A binder for this site on a glutathione transferase from Coemansia faces a mixed surface, where aromatic and aliphatic side chains lie among charged ones. Covering the oily parts can pay, but any polar group buried along the way gives up water and needs a new partner. Every structure here, and every gain, loss or tie, is a computed estimate and not a measurement.

The target sequence is: MSSKPSYVFRYFNLIGRAETCRLLLAAGNANWVEEHPEWPQDKEQQPFGRLPVLIEKSSDGSELVLSESFTIERYLGRIFDLLPTDPKASALQEQMADRQADIIDACAALPKFSLEKDKEMSKAGIEDLFTRVVKSHMEILSANSCKTHLFGDKLSFADITLYAFYKIMGMYMECYWKGISAITKAKVTPEILALLASIEAEPLLESHLSKCESLVTQLSN

The starting design, a helical minibinder of 93 residues, is: SSFYEMLSSFSLAELIEMTQLAINQVKVDYPDQDETAKEVLDALEKLKKALKKALKAGKNSKDVEKYIKEFGLSEDAFELIEETFEKVFDAVF

The two are predicted to dock like this:
Amino acid sequence: MSSKPSYVFRYFNLIGRAETCRLLLAAGNANWVEEHPEWPQDKEQQPFGRLPVLIEKSSDGSELVLSESFTIERYLGRIFDLLPTDPKASALQEQMADRQADIIDACAALPKFSLEKDKEMSKAGIEDLFTRVVKSHMEILSANSCKTHLFGDKLSFADITLYAFYKIMGMYMECYWKGISAITKAKVTPEILALLASIEAEPLLESHLSKCESLVTQLSN
Amino acid sequence: SSFYEMLSSFSLAELIEMTQLAINQVKVDYPDQDETAKEVLDALEKLKKALKKALKAGKNSKDVEKYIKEFGLSEDAFELIEETFEKVFDAVF
Repeated sequence: MSSKPSYVFRYFNLIGRAETCRLLLAAGNANWVEEHPEWPQDKEQQPFGRLPVLIEKSSDGSELVLSESFTIERYLGRIFDLLPTDPKASALQEQMADRQADIIDACAALPKFSLEKDKEMSKAGIEDLFTRVVKSHMEILSANSCKTHLFGDKLSFADITLYAFYKIMGMYMECYWKGISAITKAKVTPEILALLASIEAEPLLESHLSKCESLVTQLSN
Repeated sequence: SSFYEMLSSFSLAELIEMTQLAINQVKVDYPDQDETAKEVLDALEKLKKALKKALKAGKNSKDVEKYIKEFGLSEDAFELIEETFEKVFDAVF
């Protein structure tokens, strides 16, 4: 008898900030559907007036309603056993995800600057941080004998956030920073590209990821 | 210039979705639909149709600037379109 929860995931019908949540739901083999609220008509009905929102419906009729994409990500990582239970191991994965998110947030803020010199200063800082994050990805990969995944031979939270990070920077963030896709392509190493390919080959992720152009293909050309 | 570059960076499917979000935003912000809001809503509906036609033809979003410029928008309507898309982008990220 299955008593697994079901999930409703609310977001826009866009890749956007929520792609990590979609990948986590897929990797967890969740019973889920995606809803696209009427926006902004339904904005005031959401917990903090923003998307994404996750609704977990348990077999006993209870519901958990979560907002905040990073909170949803951690929750899904824990309940699907993608984040390690050891606090130190979990912290290492979470700090990487937070650094990746800092880069994404900084890029998304670029259009708000009125002066080009301020945008260029911010871009330089973002590029420096991006270089450091790539170096960290490479250091983690070199420490492991098995390189099919970031922290060894099994898919984890860190793989999913890494994949989403490169997808957003390489395919989606161009609208906020013209040229960032080319910069991303230049920073991706052959080892990271192989890691992304291994993640794309995960059986539970393949169905979701095949709906759009492969990130590996985009970054290889 | 940067507005058109931003729009042309999206896939047609995404841009159609964002255009619908923009239409909805104008209707909520301007329920009485003054002259400028009516002009903007008409332009956004035309834009949505042009984008859907382009998608069926297998094109990309590179012609979005052409589509918008052909509408001959007043300065006030163009400013409202820019402001509206900014709200849409902020909601997405």

Each round alters the parent sequence, meaning the best binder so far, and is compared with it.

## Round 1

What happens with E17→L and A91→G? In the binder's first helix, E17 lies against target N13 and L14, while A91, in the fourth helix, rests on target F12.

Predicted affinity falls sharply, and no reliable binding mode emerges. Glycine removes a methyl group and may loosen the helix, while leucine removes a charge, but their effects cannot be separated.

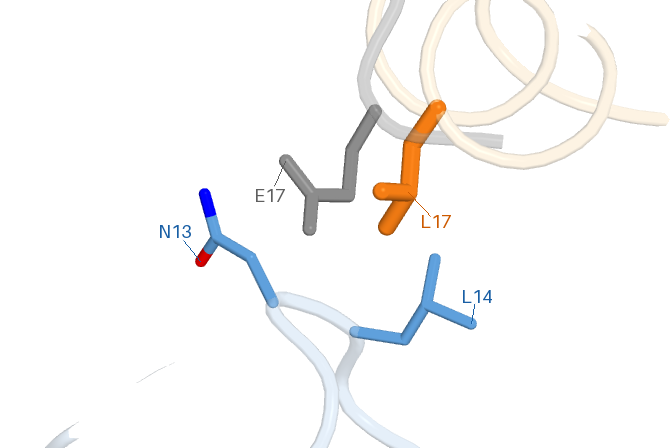
E17→L near target N13 and L14, with the old side chain gray, the new one orange and target residues blue. Here and below, any dashes link polar atoms that lie close in one sampled model; a bond that most other predictions lack is treated as absent in the text.

## Round 2

How do D90→Q and A91→W fare? Binder D90 forms a salt bridge with target K112 and a backbone hydrogen bond to target R50, and A91 touches target F12.

The variant ranks about level, so the parent stays. W91 spreads across target F12, W39 and P40, while Q90 has no lasting partner. The added aromatic packing may offset the lost polar bonds.

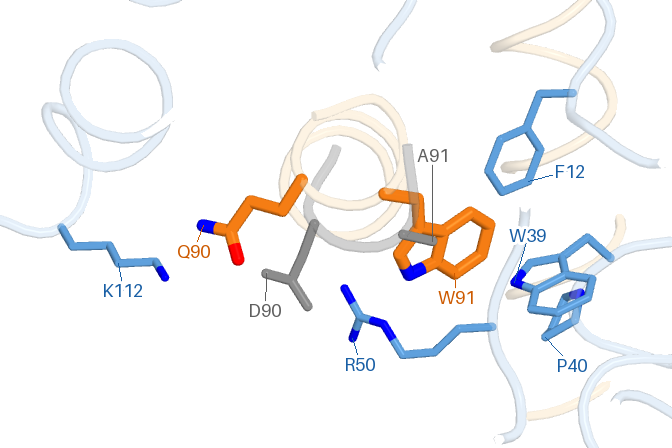
A91→W and D90→Q with target F12, W39, P40, R50 and K112.

## Round 3

What does E14→A do? This first-helix glutamate presses against target L14 and Y172.

Predicted affinity rises, and A14 is carried forward. The binder shifts, bringing A14 and S11 against target Q218, and binder V92 gains a backbone hydrogen bond to target R17. The likely benefit is removing a carboxylate from largely nonpolar surroundings that offer no countercharge.

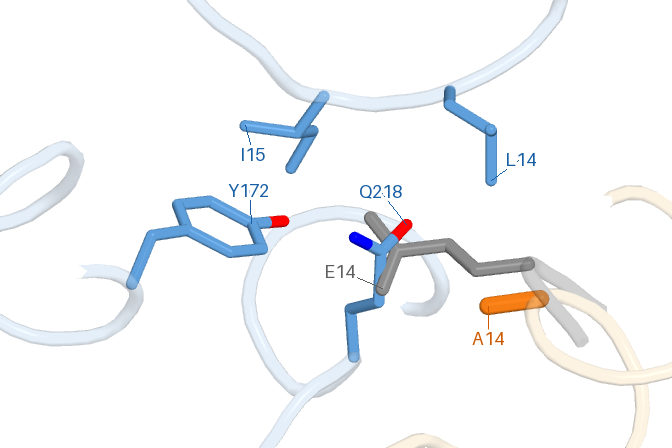
E14→A with target L14, I15, Y172 and Q218.

## Round 4

Does reversing a charge with K49→E matter? K49 sits in the second helix and has no steady contact with the target.

The ranking hardly moves, and the parent is kept. E49 finds no partner either, which probably explains why either charge serves.

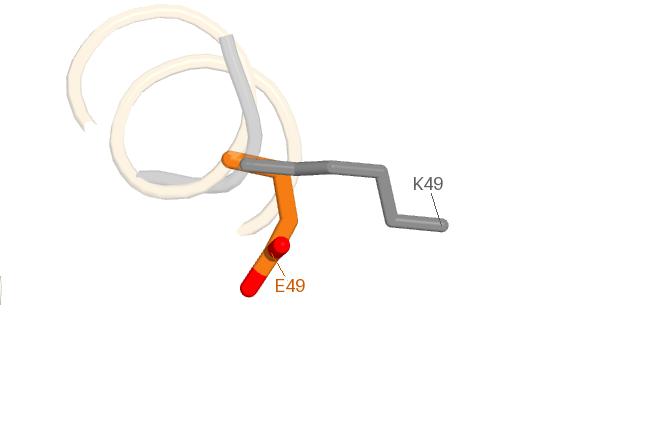
K49→E, with no target residue close enough to draw.

## Round 5

What about S1→N? The binder's first residue lies ahead of the helix, without a consistent target contact.

Predicted affinity is essentially unchanged, so S1 remains. Asparagine also stays unengaged, as might be expected when small polar residues are exchanged at a chain end.

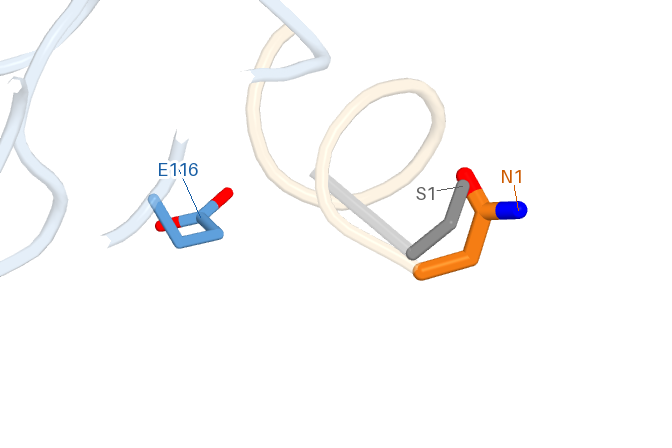
S1→N near target E116.

## Round 6

How does the binder respond to M6→R, A14→T and F89→L? In the first helix, M6 touches target F113 and C175, and A14 touches target Q218. In the fourth, F89 leans on target Y176.

The trio ranks better and becomes the parent sequence. In a shifted pose, R6 hydrogen-bonds to the backbone of target C175, L89 packs against that cysteine, and T14 grazes target L14 and I15. Binder S9 gains a hydrogen bond to the backbone of target M171, and binder E5 pairs with target K178. These polar links may steady the first helix, though no single substitution can be credited.

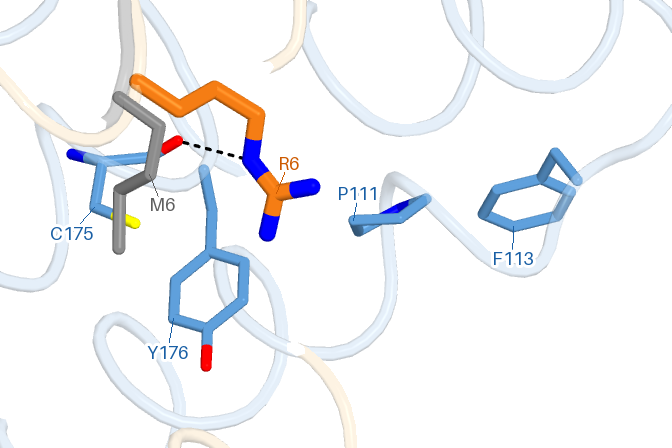
M6→R with target P111, F113, C175 and Y176.

## Round 7

What follows from R6→E, L21→M and L55→V? R6 bonds to the backbone of target C175, first-helix L21 rests on target F12, and second-helix L55 brushes target S220.

The set is expected to hurt badly and is dropped. E6 pairs with target K119, M21 reaches target F12 and W39, and V55 has no steady contact. The binder moves and its S9 loses the bond to target M171, so the new salt bridge may come at the cost of a better placement.

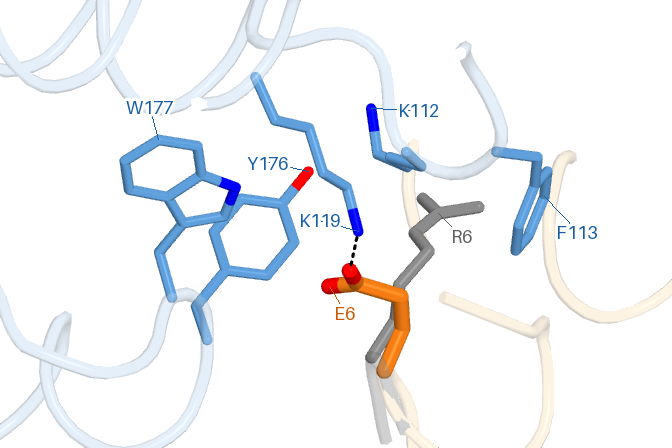
R6→E, with the old binder laid onto the new pose, near target K112, F113, K119, Y176 and W177.

## Round 8

Where do E17→I, K52→R and L55→Y lead? E17 meets target N13 and L14, while K52 and L55 in the second helix only skim target S220.

This variant ranks much worse, leaving the parent in place. I17 keeps only target L14, and neither R52 nor Y55 engages. Binder S9 and F10 lose their links to target M171, suggesting a displaced first helix, although the responsible substitution is unknown.

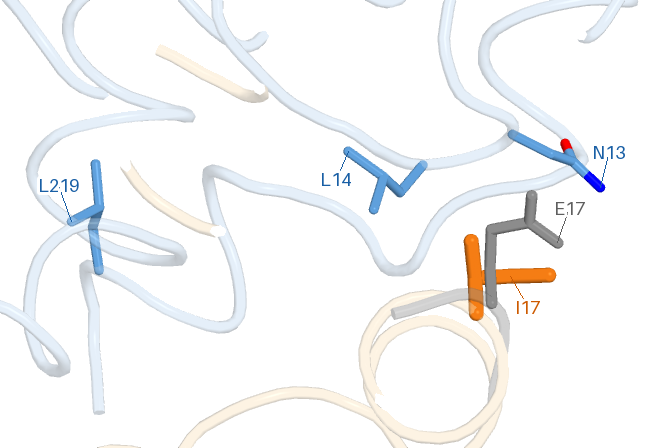
E17→I with target N13, L14 and L219.

## Round 9

What is the effect of Q25→L? Q25, farther along the first helix, lies on target P40.

Predicted affinity drops steeply, and the substitution is not adopted here. L25 still touches that proline, a chemically reasonable partner, so the local contact does not explain the result. The pose shifts, however, and binder S9 loses its bond to target M171 while binder F10 leaves target Y172.

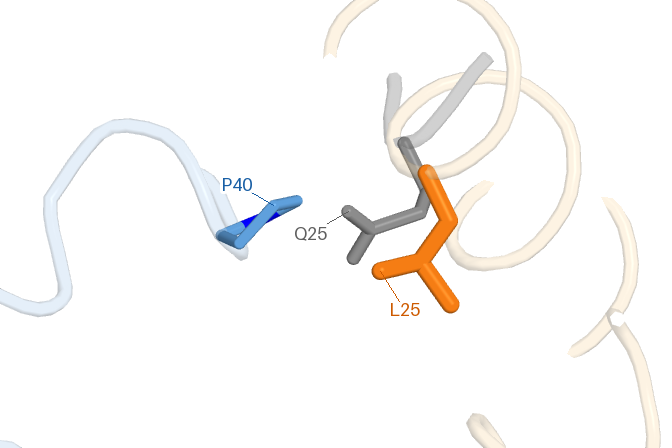
Q25→L beside target P40.

## Round 10

How do E17→G, E65→D and V92→I compare with the parent? E17 touches target N13 and L14, and third-helix E65 has no steady partner. Near the binder's tail, V92 packs against target F12 and L14, and its backbone bonds to target Y11.

They rank far worse and are discarded, with no trustworthy pose to inspect. Glycine could weaken the first helix, or isoleucine could crowd the pocket, but neither is tested alone.

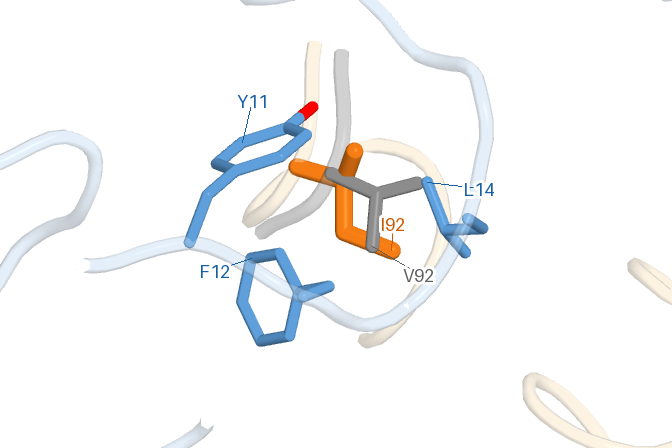
V92→I, laid onto the earlier design's pose, with target Y11, F12 and L14.

## Round 11

What comes of R6→V, L89→Y and F93→W? R6 and L89 both contact target C175. The terminal F93 packs on target Y172 and makes a backbone hydrogen bond to target R17.

A large fall in predicted affinity rules the set out. V6 meets target P111 and Y176, Y89 hydrogen-bonds to target A108 and Y176, and W93 touches target G16, M171 and Y172. Binder S9 and F10 lose their links to target M171, so the larger rings may be gaining contacts while pushing the first helix aside.

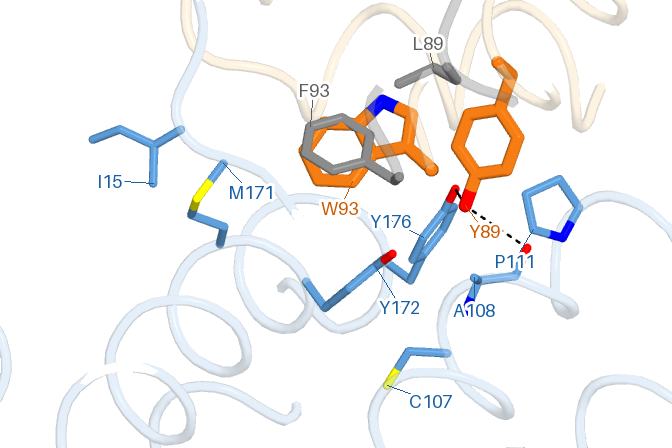
F93→W and L89→Y with target I15, C107, A108, P111, M171, Y172 and Y176.

## Round 12

What do R6→A, Q25→F and V92→D bring? R6 bonds to target C175, Q25 lies on target P40, and V92 sits against target F12 and L14.

They are expected to hurt severely, and the parent stands. No dependable pose is found. A carboxylate against phenylalanine and leucine is a plausible culprit, though the other substitutions may contribute.

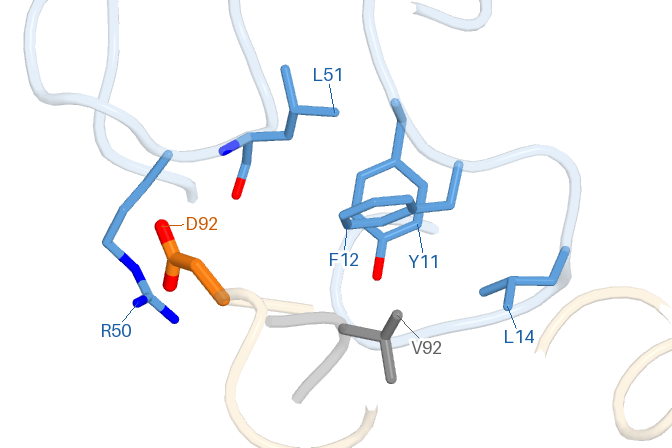
V92→D, laid onto the earlier design's pose, with target Y11, F12, L14, R50 and L51.

## Round 13

What happens with S9→K, L21→I and L55→K? First-helix S9 nestles against target M171, E174 and C175, hydrogen-bonding to the methionine's backbone. L21 touches target F12, and L55 grazes target S220.

The variant ranks far below the parent and is set aside. K9 retains only target E174, I21 meets target F12 and W39, and K55 is unengaged. Lysine may be too long for serine's niche in this pose, but it is not the only change.

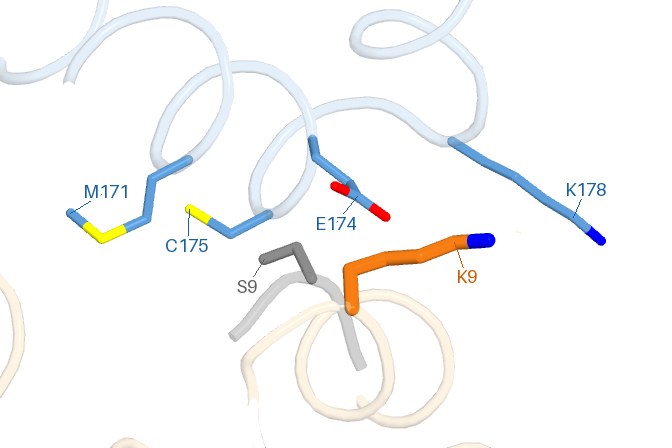
S9→K with target M171, E174, C175 and K178.

## Round 14

How does S11→A fare together with Q25→L? First-helix S11 has no steady target contact, and Q25 rests on target P40.

Predicted affinity rises, and both substitutions join the parent sequence. A11 packs against target M171, while L25 stays on the proline. The binder settles differently: its F3 meets target Y163 and Y166 and its S1 reaches target L193, while E5 and R6 give up their links to target K178 and C175.

Since Q25→L alone ranks far worse in this same parent, S11→A makes the difference between the two variants. A methyl group probably suits methionine better than a hydroxyl does. Whether L25 helps once A11 is present is untested.

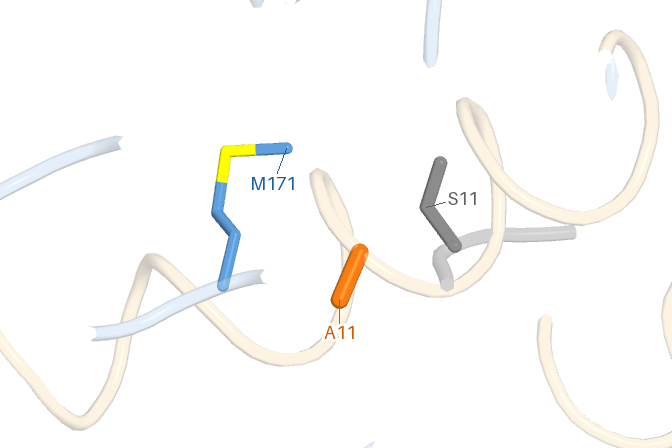
S11→A beside target M171.

## Round 15

What does Y4→S change? Near the start of the first helix, Y4 now lies across target K185, V188 and L193.

The ranking is much the same, and Y4 is retained. S4 makes no steady contact, and binder S1 slips off target L193. The tyrosine's packing apparently adds little, perhaps because it lies at the rim of the interface.

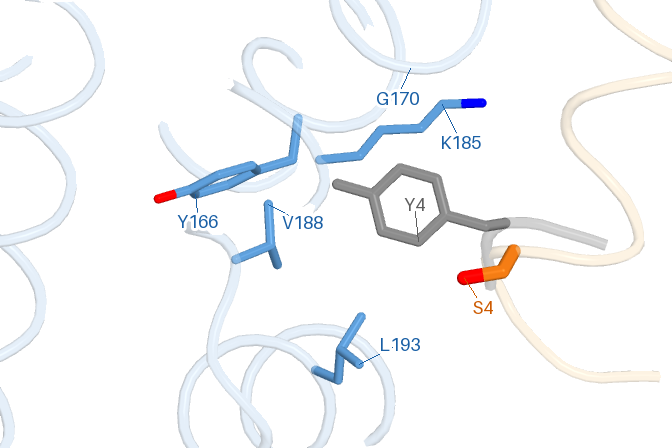
Y4→S with target Y166, G170, K185, V188 and L193.

## Round 16

Does V64→I make a difference? In the third helix, V64 packs against target F113 and Y176 and shares a backbone hydrogen bond with target C175.

Predicted affinity holds roughly steady, so V64 stays. Isoleucine keeps the same contacts. Elsewhere, binder I81 reaches target F113 and binder E65 loses its salt bridge to target K119. The spot seems to accept either branched nonpolar side chain.

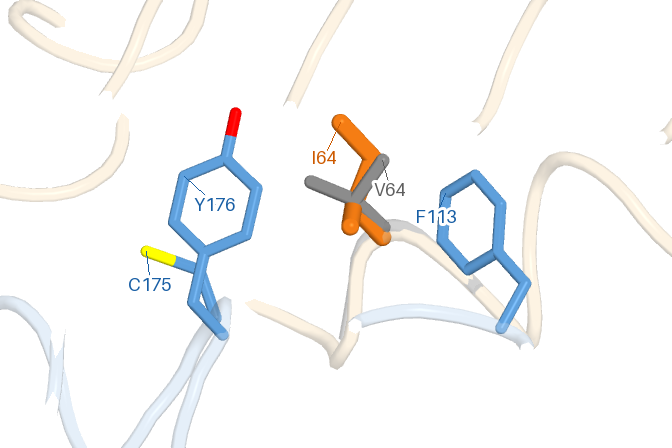
V64→I with target F113, C175 and Y176.

## Round 17

What results from F3→L, L21→D and S61→D? F3 fits among target Y163, Y166, K167 and L196. L21 covers target F12 and W39, and S61, in a loop, brushes target E174.

The combination ranks far worse and is rejected. L3 keeps only target Y163 and K167, D21 scarcely reaches target F12 and L14, and D61 has no steady partner. Reduced nonpolar packing and a charge beside aromatic rings are both plausible causes.

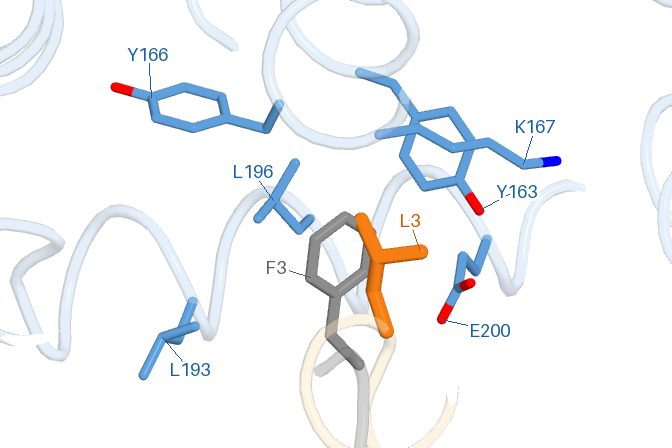
F3→L with target Y163, Y166, K167, L193, L196 and E200.

## What the target wants

The best design comes from round 14 and ranks far above the start, with a confidently predicted interface. It carries M6→R, S11→A, E14→T, Q25→L and F89→L.

Its sequence is: SSFYERLSSFALATLIEMTQLAINLVKVDYPDQDETAKEVLDALEKLKKALKKALKAGKNSKDVEKYIKEFGLSEDAFELIEETFEKVLDAVF

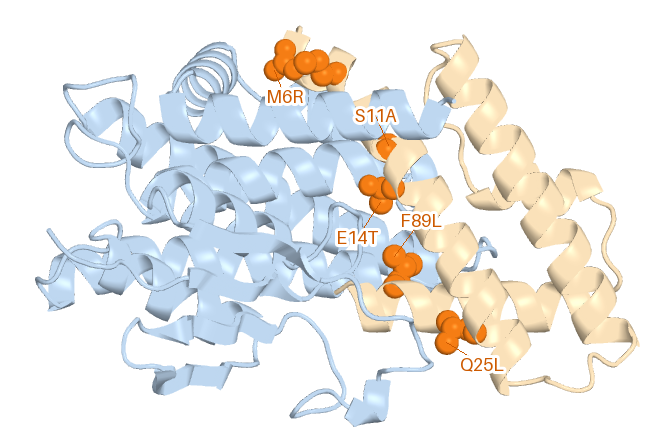
The final complex, with the target pale blue, the binder pale orange and side chains that differ from the start as orange spheres.

The predictions favor a largely nonpolar face on the binder's first helix. The clearest evidence supports alanine at position 11, against target M171, and a small uncharged residue at 14, near target L14 and Y172. Binder F3, L7 and F10 extend this face along the target helix bearing K167, while L21 covers target F12 and W39. R6 adds a salt bridge to target E200.

At the binder's tail, the modelled interface rests on nonpolar L89, V92 and F93, with F93 among target I104, A108, I168, Y172 and W177. Backbone hydrogen bonds tie the tail to target Y11, R17 and R50. Binder V64 or I64 suits target F113 and Y176, and positions 1, 4 and 49 tolerate the substitutions tried.

The predictions disfavor glutamate at 14, and leucine at 25 without A11. On weaker evidence from combined substitutions, they also argue against aspartate at 21 or 92, replacing E17, glycine at 91, and larger rings at 89 and 93 together. Because this binder shifts readily, a new contact is best judged alongside whatever it displaces.